Student: The target is large ribosomal subunit protein bL28 from Phenylobacterium zucineum: MSRRCEITGVGPMVGHNVSHSNIKTKRRFMPNLTKVTVLSDALGQNVTLRVTNAALRTVDAKGGLDAVLLKARDEVLSPRALKIKRQIKAKLAEQPAA

The starting antibody Fv is: VH: QVQLVQSGAEVKKPGASVKVSCKASGYTFTDYGMSWVRQAPGQGLEWMGWIFSEYDLTSYNQKLQGRVTMTTDTSTSTAYMELRSLRSDDTAVYYCARLTLGRGMTMDYWGQGTLVTVSS VL: DIVMTQSPDSLAVSLGERATINCKSSQSLTDKNSGNNYVTWYQQKPGQPPKLLIYWTSKRASGVPDRFSGSGSGTDFTLTISSLQAEDVAVYYCQSRYGGVHTFGQGTKLEIK

In silico complex, binder last:
Amino acid sequence: MSRRCEITGVGPMVGHNVSHSNIKTKRRFMPNLTKVTVLSDALGQNVTLRVTNAALRTVDAKGGLDAVLLKARDEVLSPRALKIKRQIKAKLAEQPAA
Amino acid sequence: QVQLVQSGAEVKKPGASVKVSCKASGYTFTDYGMSWVRQAPGQGLEWMGWIFSEYDLTSYNQKLQGRVTMTTDTSTSTAYMELRSLRSDDTAVYYCARLTLGRGMTMDYWGQGTLVTVSS
Amino acid sequence: DIVMTQSPDSLAVSLGERATINCKSSQSLTDKNSGNNYVTWYQQKPGQPPKLLIYWTSKRASGVPDRFSGSGSGTDFTLTISSLQAEDVAVYYCQSRYGGVHTFGQGTKLEIK
Repeated sequence: MSRRCEITGVGPMVGHNVSHSNIKTKRRFMPNLTKVTVLSDALGQNVTLRVTNAALRTVDAKGGLDAVLLKARDEVLSPRALKIKRQIKAKLAEQPAA
Repeated sequence: QVQLVQSGAEVKKPGASVKVSCKASGYTFTDYGMSWVRQAPGQGLEWMGWIFSEYDLTSYNQKLQGRVTMTTDTSTSTAYMELRSLRSDDTAVYYCARLTLGRGMTMDYWGQGTLVTVSS
Repeated sequence: DIVMTQSPDSLAVSLGERATINCKSSQSLTDKNSGNNYVTWYQQKPGQPPKLLIYWTSKRASGVPDRFSGSGSGTDFTLTISSLQAEDVAVYYCQSRYGGVHTFGQGTKLEIK
């Protein structure tokens, strides 16, 4: 349903087409989203998110999903991505049984 | 390319504190954590803890009983490890190591080590 | 607490022969959700800091020769050097990760027979 990148929050943008008469018309500019499956090393499971190609390149450049999610501001993450971020933090705080 | 350069050797008396620095270069400092590992003479490796300061995350070895604090200074790309209330069995080489979140949280690049000697 | 116990404490192996180092954890290291095992192996040559060899039990780090391999699950893990070279003289450490806590084994010294 959402047309926003789940990692960066990039979504539909409103711009204008200018005619010969200088009349502006609204146009929606949609991001190119790709459904990708990426491993979370901290959770040890695959995570599927809809992201821009730019966001995917960032995941590849930063060595994985976990670092990108942990660095992202909570307010730009989708509800699913934010839940995954919180799970990662909880996993890293986990202690072995005594 | 990636380099971790640690501060020089230190000699301390029991009860004192030591703060070892680790200057990072050749990578984006805030994209990685820093782990600290020590090695007593002739002994094995002992994990002390790690810090991901960008994410407000730390983990410390409970055997150190709260005597250790790890911090970073992002403006100088430097990590610090402070060990308080030193004892003679804290004599060791102290290593910093860059910590990834990927690949199961591995220590992929290591500093040269800092010898800390605790003697009366 | 997790304890990692390596065996043997030391071994001597002839050049070109197979070396096997074992590591046993005090509790299972298998992640309940993924089935993955977070065991890492480090090599420490005399006078040097440790070097990453193997992560995720069996994945070789960049630049590590393919004569090094790792295996295992649960509590039992193995590092194997299929054909020992002179430059492989070192102390080898296994290391567990459970959540945010890391634990090293005591180390295994490998020498040329």

How does it sit?

Tutor: Nothing here has been made or tested, so structures and binding effects alike are predictions. Numbering is sequential along the target, heavy chain (HC) and light chain (LC).

HC Tyr55, Leu57 and Leu101 gather around target Leu70 on a helix, while HC Asp31 forms salt bridges with target Lys62 and Lys71. HC Trp50 and Met105 cover target Leu92. Both chains hydrogen-bond to target Asp41 in a loop, and LC CDR3 follows the target's tail.

Student: The first trial combines HC L101I and LC G99D. HC Leu101 rests against target Asp66, Ala67 and Leu70; LC Gly99 grazes target Lys91, Leu92 and Glu94. Is binding up, down or flat?

Tutor: Far down, by prediction, with no reliable pose. Branching near the backbone or the added charge could be responsible, but the pair doesn't separate them.

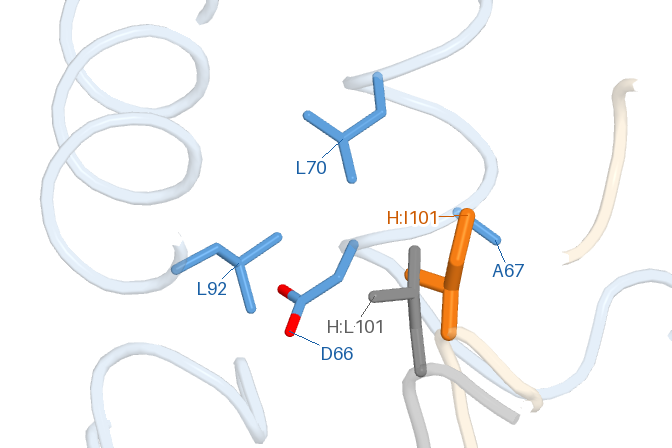
HC L101I beside target Asp66, Ala67, Leu70 and Leu92, with the old side chain gray, the new orange and target residues blue. In every panel, a dashed line is a polar contact in that particular model; a bond that most other predictions lack is treated as absent in the text.

Student: HC Gly102 lightly touches target Asp41 and Gly63, and LC Arg97 brushes target Asp41, Ala42 and Leu92. Does HC G102Y/LC R97M make the binder stick better?

Tutor: No, predicted binding is much worse, and its placement becomes uncertain. Crowding by tyrosine or losing a positive charge near target Asp41 might contribute.

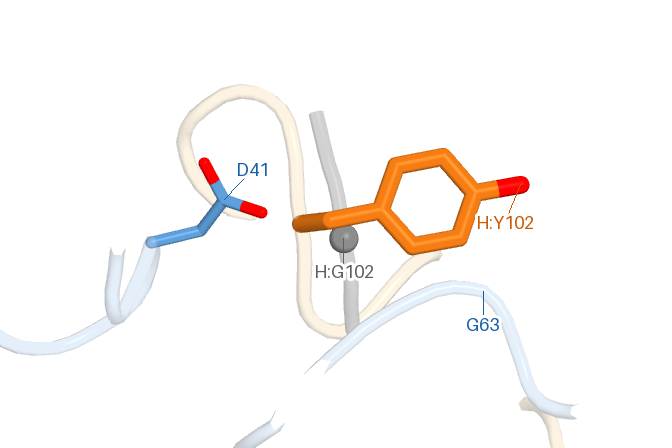
HC G102Y with target Asp41 and Gly63.

Student: LC Gly100 makes backbone hydrogen bonds with target Leu92 and Glu94. Would skipping LC G100S mean missing a better binder?

Tutor: No, modelled binding declines. With no dependable pose, I can only suggest that a small polar side chain suits this spot poorly.

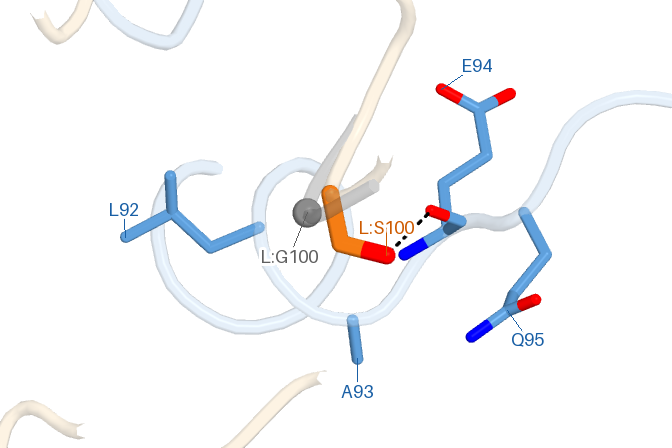
LC G100S with target Leu92 through Gln95.

Student: LC G99H/G100D replaces both glycines beside target Leu92 and Glu94. Any binding benefit?

Tutor: None. It's a large predicted liability, leaving no convincing pose. Aspartate may repel target Glu94, though histidine could also contribute.

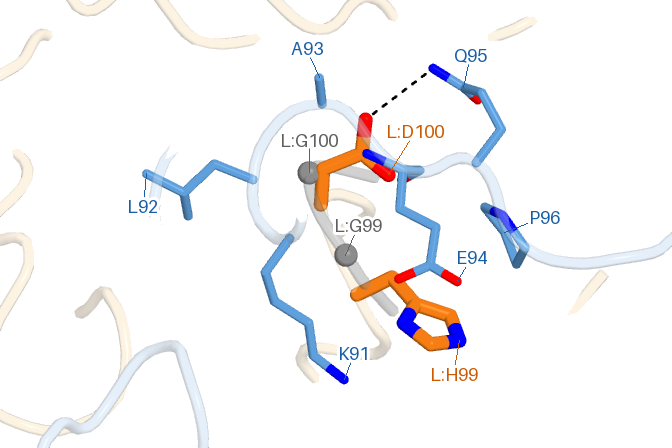
LC G99H/G100D with target Lys91 through Pro96.

Student: Would LC G99K alone, where glycine skims target Lys91, Leu92 and Glu94, tighten or loosen the grip?

Tutor: Loosen it, the prediction says, with no settled arrangement. The loop may need glycine's small size or flexibility here.

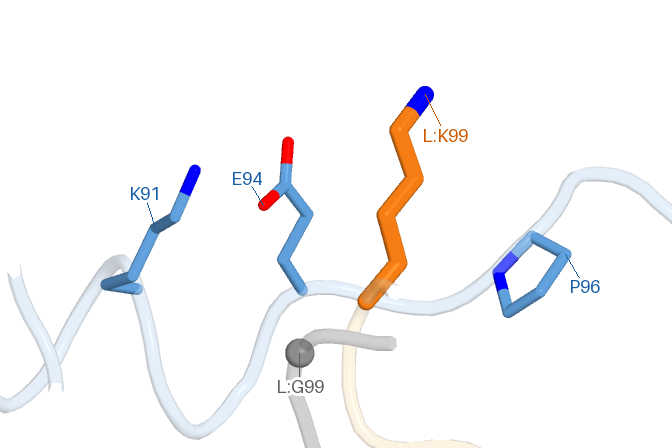
LC G99K with target Lys91, Glu94 and Pro96.

Student: LC Asn36 has no steady target contact. Up, down or flat after LC N36K?

Tutor: Flat, as computed, so the start remains the incumbent. Lysine reaches target Leu39, but HC Tyr55 loses its hydrogen bond to target Ala67's backbone, perhaps cancelling the gain.

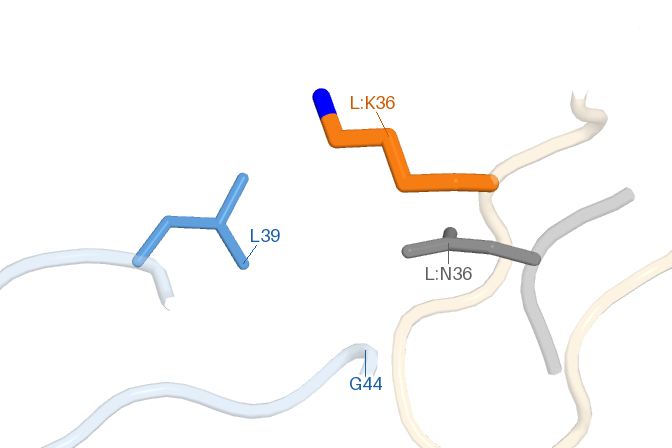
LC N36K with target Leu39 and Gly44.

Student: LC His102 also lacks a lasting contact. Does LC H102Y make the binder stick better?

Tutor: Yes, predicted binding improves, and this becomes the incumbent. Tyrosine makes no steady contact either, but HC Gly104 gains a backbone hydrogen bond to target Asp41, and HC Met105 settles against target Asp41 and Ala42. Hydrogen bonds from HC Tyr55 and LC Tyr38 disappear, as does HC Asp31's packing against target Lys62. The benefit is probably indirect, through repositioning HC CDR3.

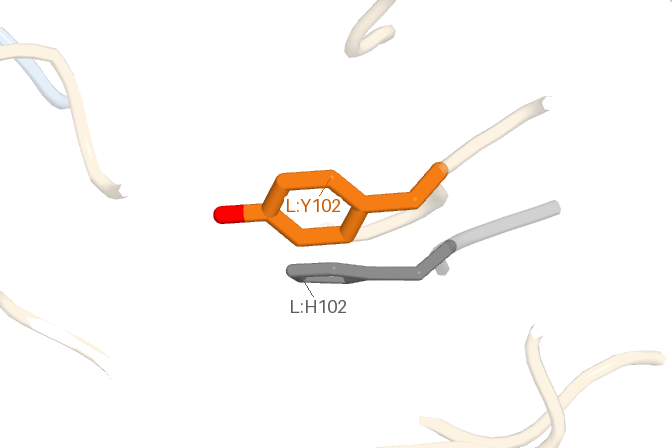
LC H102Y, with no target residue near enough to draw.

Student: HC Trp50 leans on target Leu92. Would dropping HC W50M mean missing a better binder?

Tutor: No, expected binding falls sharply. Methionine scarcely reaches that leucine, suggesting that a thin, flexible chain cannot replace the broad ring.

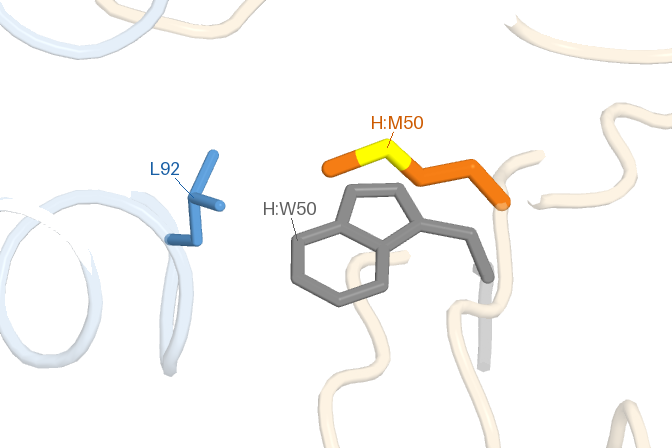
HC W50M with target Leu92.

Student: Any benefit from HC L101P, replacing the leucine against target Asp66, Ala67 and Leu70?

Tutor: None. It's a severe liability in the prediction, with no trustworthy pose. Proline may shorten the reach to the helix and distort the loop.

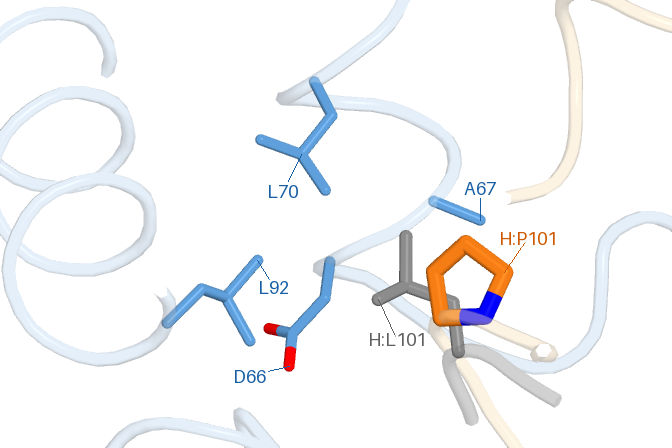
HC L101P with target Asp66, Ala67, Leu70 and Leu92.

Student: In the incumbent, LC Trp56 touches and hydrogen-bonds to target Asp41, while LC Gly100 pairs backbones with target Glu94. Would LC W56K/G100F tighten or loosen the grip?

Tutor: Loosen it greatly, as modelled, and no clear pose emerges. Losing tryptophan's hold on target Asp41 is a plausible cause, but neither replacement is isolated.

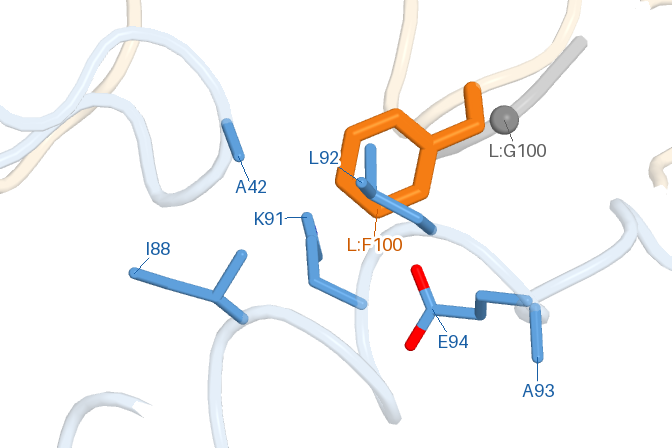
LC G100F, laid onto the earlier design's pose, near target Ala42, Ile88 and Lys91 through Glu94.

Student: LC Ser34 now just brushes target Gly44, and LC Gly99 still grazes target Lys91, Leu92 and Glu94. Up, down or flat after LC S34D/G99S?

Tutor: Steeply down in predicted binding, with placement unresolved. That fits a preference for LC Gly99, although the aspartate may hurt too.

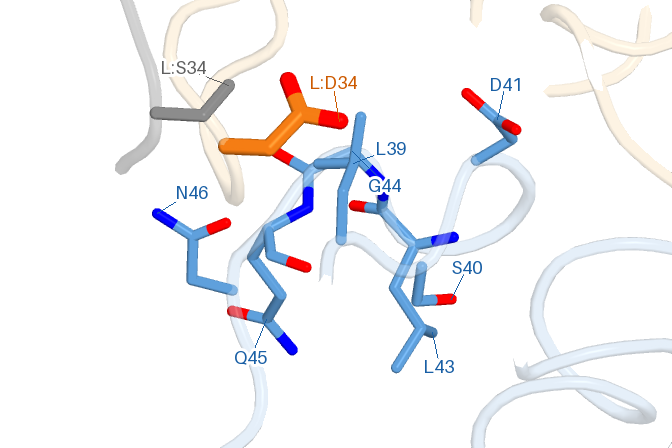
LC S34D, laid onto the earlier design's pose, near target Leu39, Asp41, Gly44 and Gln45.

Student: HC Arg103 hydrogen-bonds through its backbone to target Asp41. Does HC R103T improve binding?

Tutor: No, computed binding is far worse, without a credible pose. Threonine could make the same backbone bond, so that contact doesn't explain the loss.

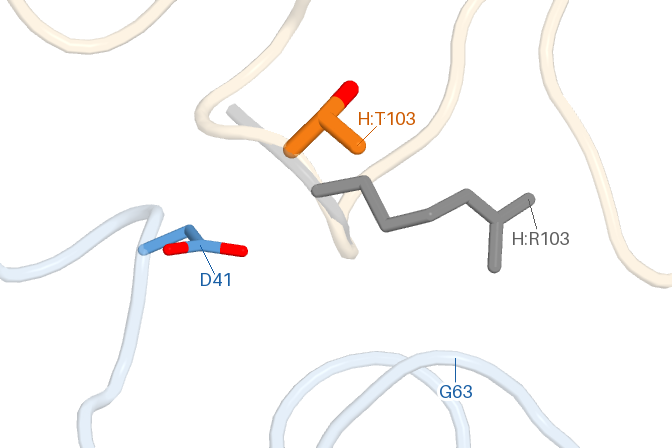
HC R103T with target Asp41 and Gly63.

Student: HC Leu101 meets target Asp66, Ala67 and Leu70, and LC Tyr98 lies against target Pro96. Would omitting HC L101W/LC Y98F mean missing a better binder?

Tutor: No, it's predicted to bind about the same, so the incumbent stays. Tryptophan keeps the helix contacts, and phenylalanine spans target Glu94 through Pro96. Other contacts form with target Lys62 and the tail, but HC Arg103 and LC Trp56 lose their hold on target Asp41, possibly an even trade.

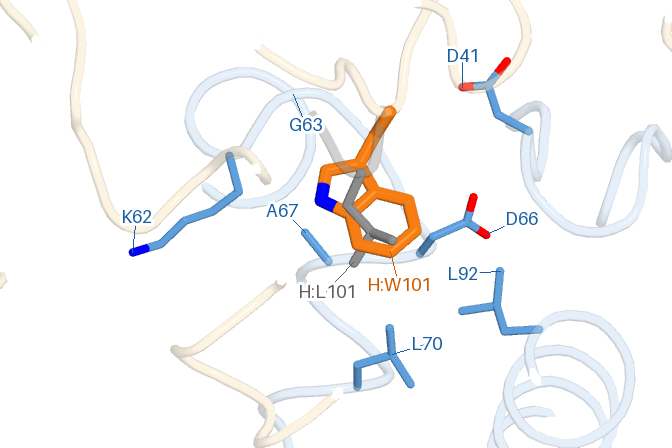
HC L101W with target residues including Asp66, Ala67 and Leu70.

Student: HC R103S/LC G99H changes the arginine bonded to target Asp41 and the glycine grazing target Lys91, Leu92 and Glu94. Any benefit?

Tutor: None. The predicted loss is large and the pose uncertain. Both positions have suffered from single replacements, so either could be responsible.

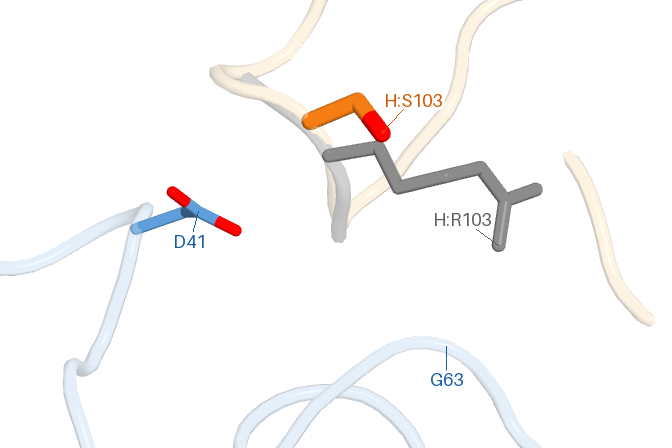
HC R103S with target Asp41 and Gly63.

Student: Would LC G100L, replacing the glycine bonded to target Glu94's backbone, tighten or loosen the grip?

Tutor: Neither, by prediction, and it isn't carried forward. The backbone bond gives way to leucine packing against target Leu92 and Glu94. HC Gln62 also reaches target Ala98, and HC Arg103 bonds to target Ala61's backbone. Nonpolar packing may compensate in a way serine cannot.

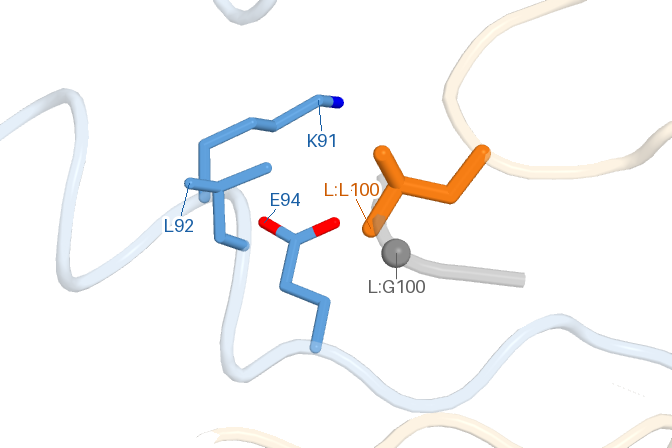
LC G100L with target Lys91, Leu92 and Glu94.

Student: HC Arg103 has its backbone bond to target Asp41, and LC Asp31 skims target Leu43, Gly44 and Gln45. Up, down or flat after HC R103P/LC D31G?

Tutor: Up, as predicted, making this the incumbent. Proline only brushes target Asp41 and Gly63, and glycine hardly meets target Gly44, so their contacts don't explain the gain. Proline might fix a useful loop shape that threonine and serine don't, or removing the aspartate might help.

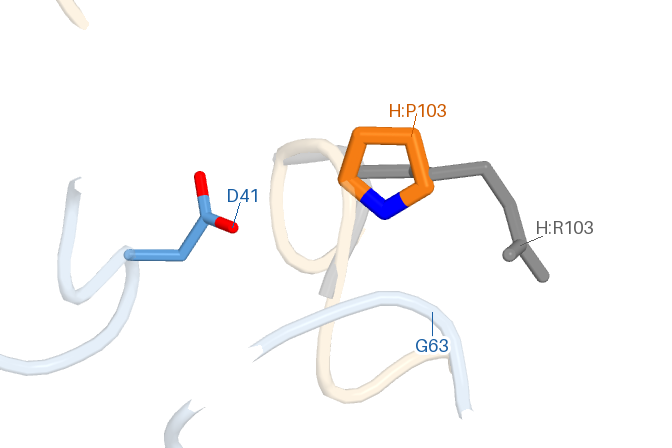
HC R103P with target Asp41 and Gly63.

Student: Which design is best overall?

Tutor: The one carrying HC R103P and LC D31G/H102Y: VH: QVQLVQSGAEVKKPGASVKVSCKASGYTFTDYGMSWVRQAPGQGLEWMGWIFSEYDLTSYNQKLQGRVTMTTDTSTSTAYMELRSLRSDDTAVYYCARLTLGPGMTMDYWGQGTLVTVSS VL: DIVMTQSPDSLAVSLGERATINCKSSQSLTGKNSGNNYVTWYQQKPGQPPKLLIYWTSKRASGVPDRFSGSGSGTDFTLTISSLQAEDVAVYYCQSRYGGVYTFGQGTKLEIK

Its predicted binding is far better than the start's, with moderate confidence in the interface.

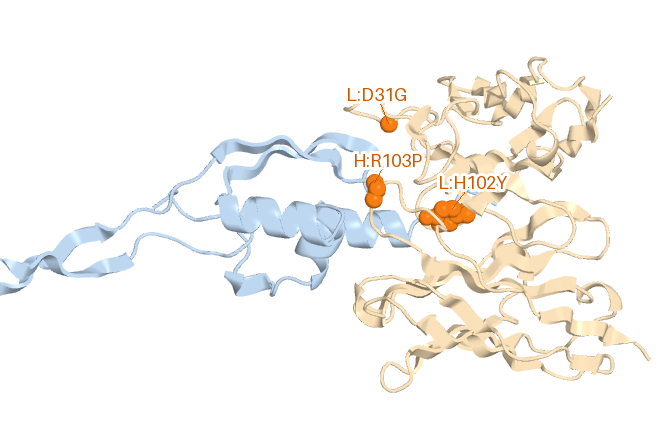
The final complex, target pale blue and binder pale orange, with side chains changed from the start as orange spheres.

Student: What does this target want from a binder?

Tutor: The predictions favor substantial nonpolar side chains against its helices: HC Trp50 and Met105 on target Leu92, and HC Tyr55 and Leu101 on target Leu70. Acidic HC Asp31 complements target Lys62 and Lys71, though no trial varies it. Target Asp41 takes hydrogen bonds from HC Gly104's backbone, LC Trp56 and LC Arg97. Along the tail, LC Gly100 pairs backbones with target Glu94, while LC Tyr98 and Val101 cover target Gln95 and Pro96.

They also favor LC Tyr102 behind the interface, and HC Pro103 together with LC Gly31. They argue against replacing LC Gly99, and against methionine at HC 50, proline at HC 101, threonine at HC 103 and serine at LC 100, where leucine is tolerated. Extra contacts alone don't ensure better predicted binding.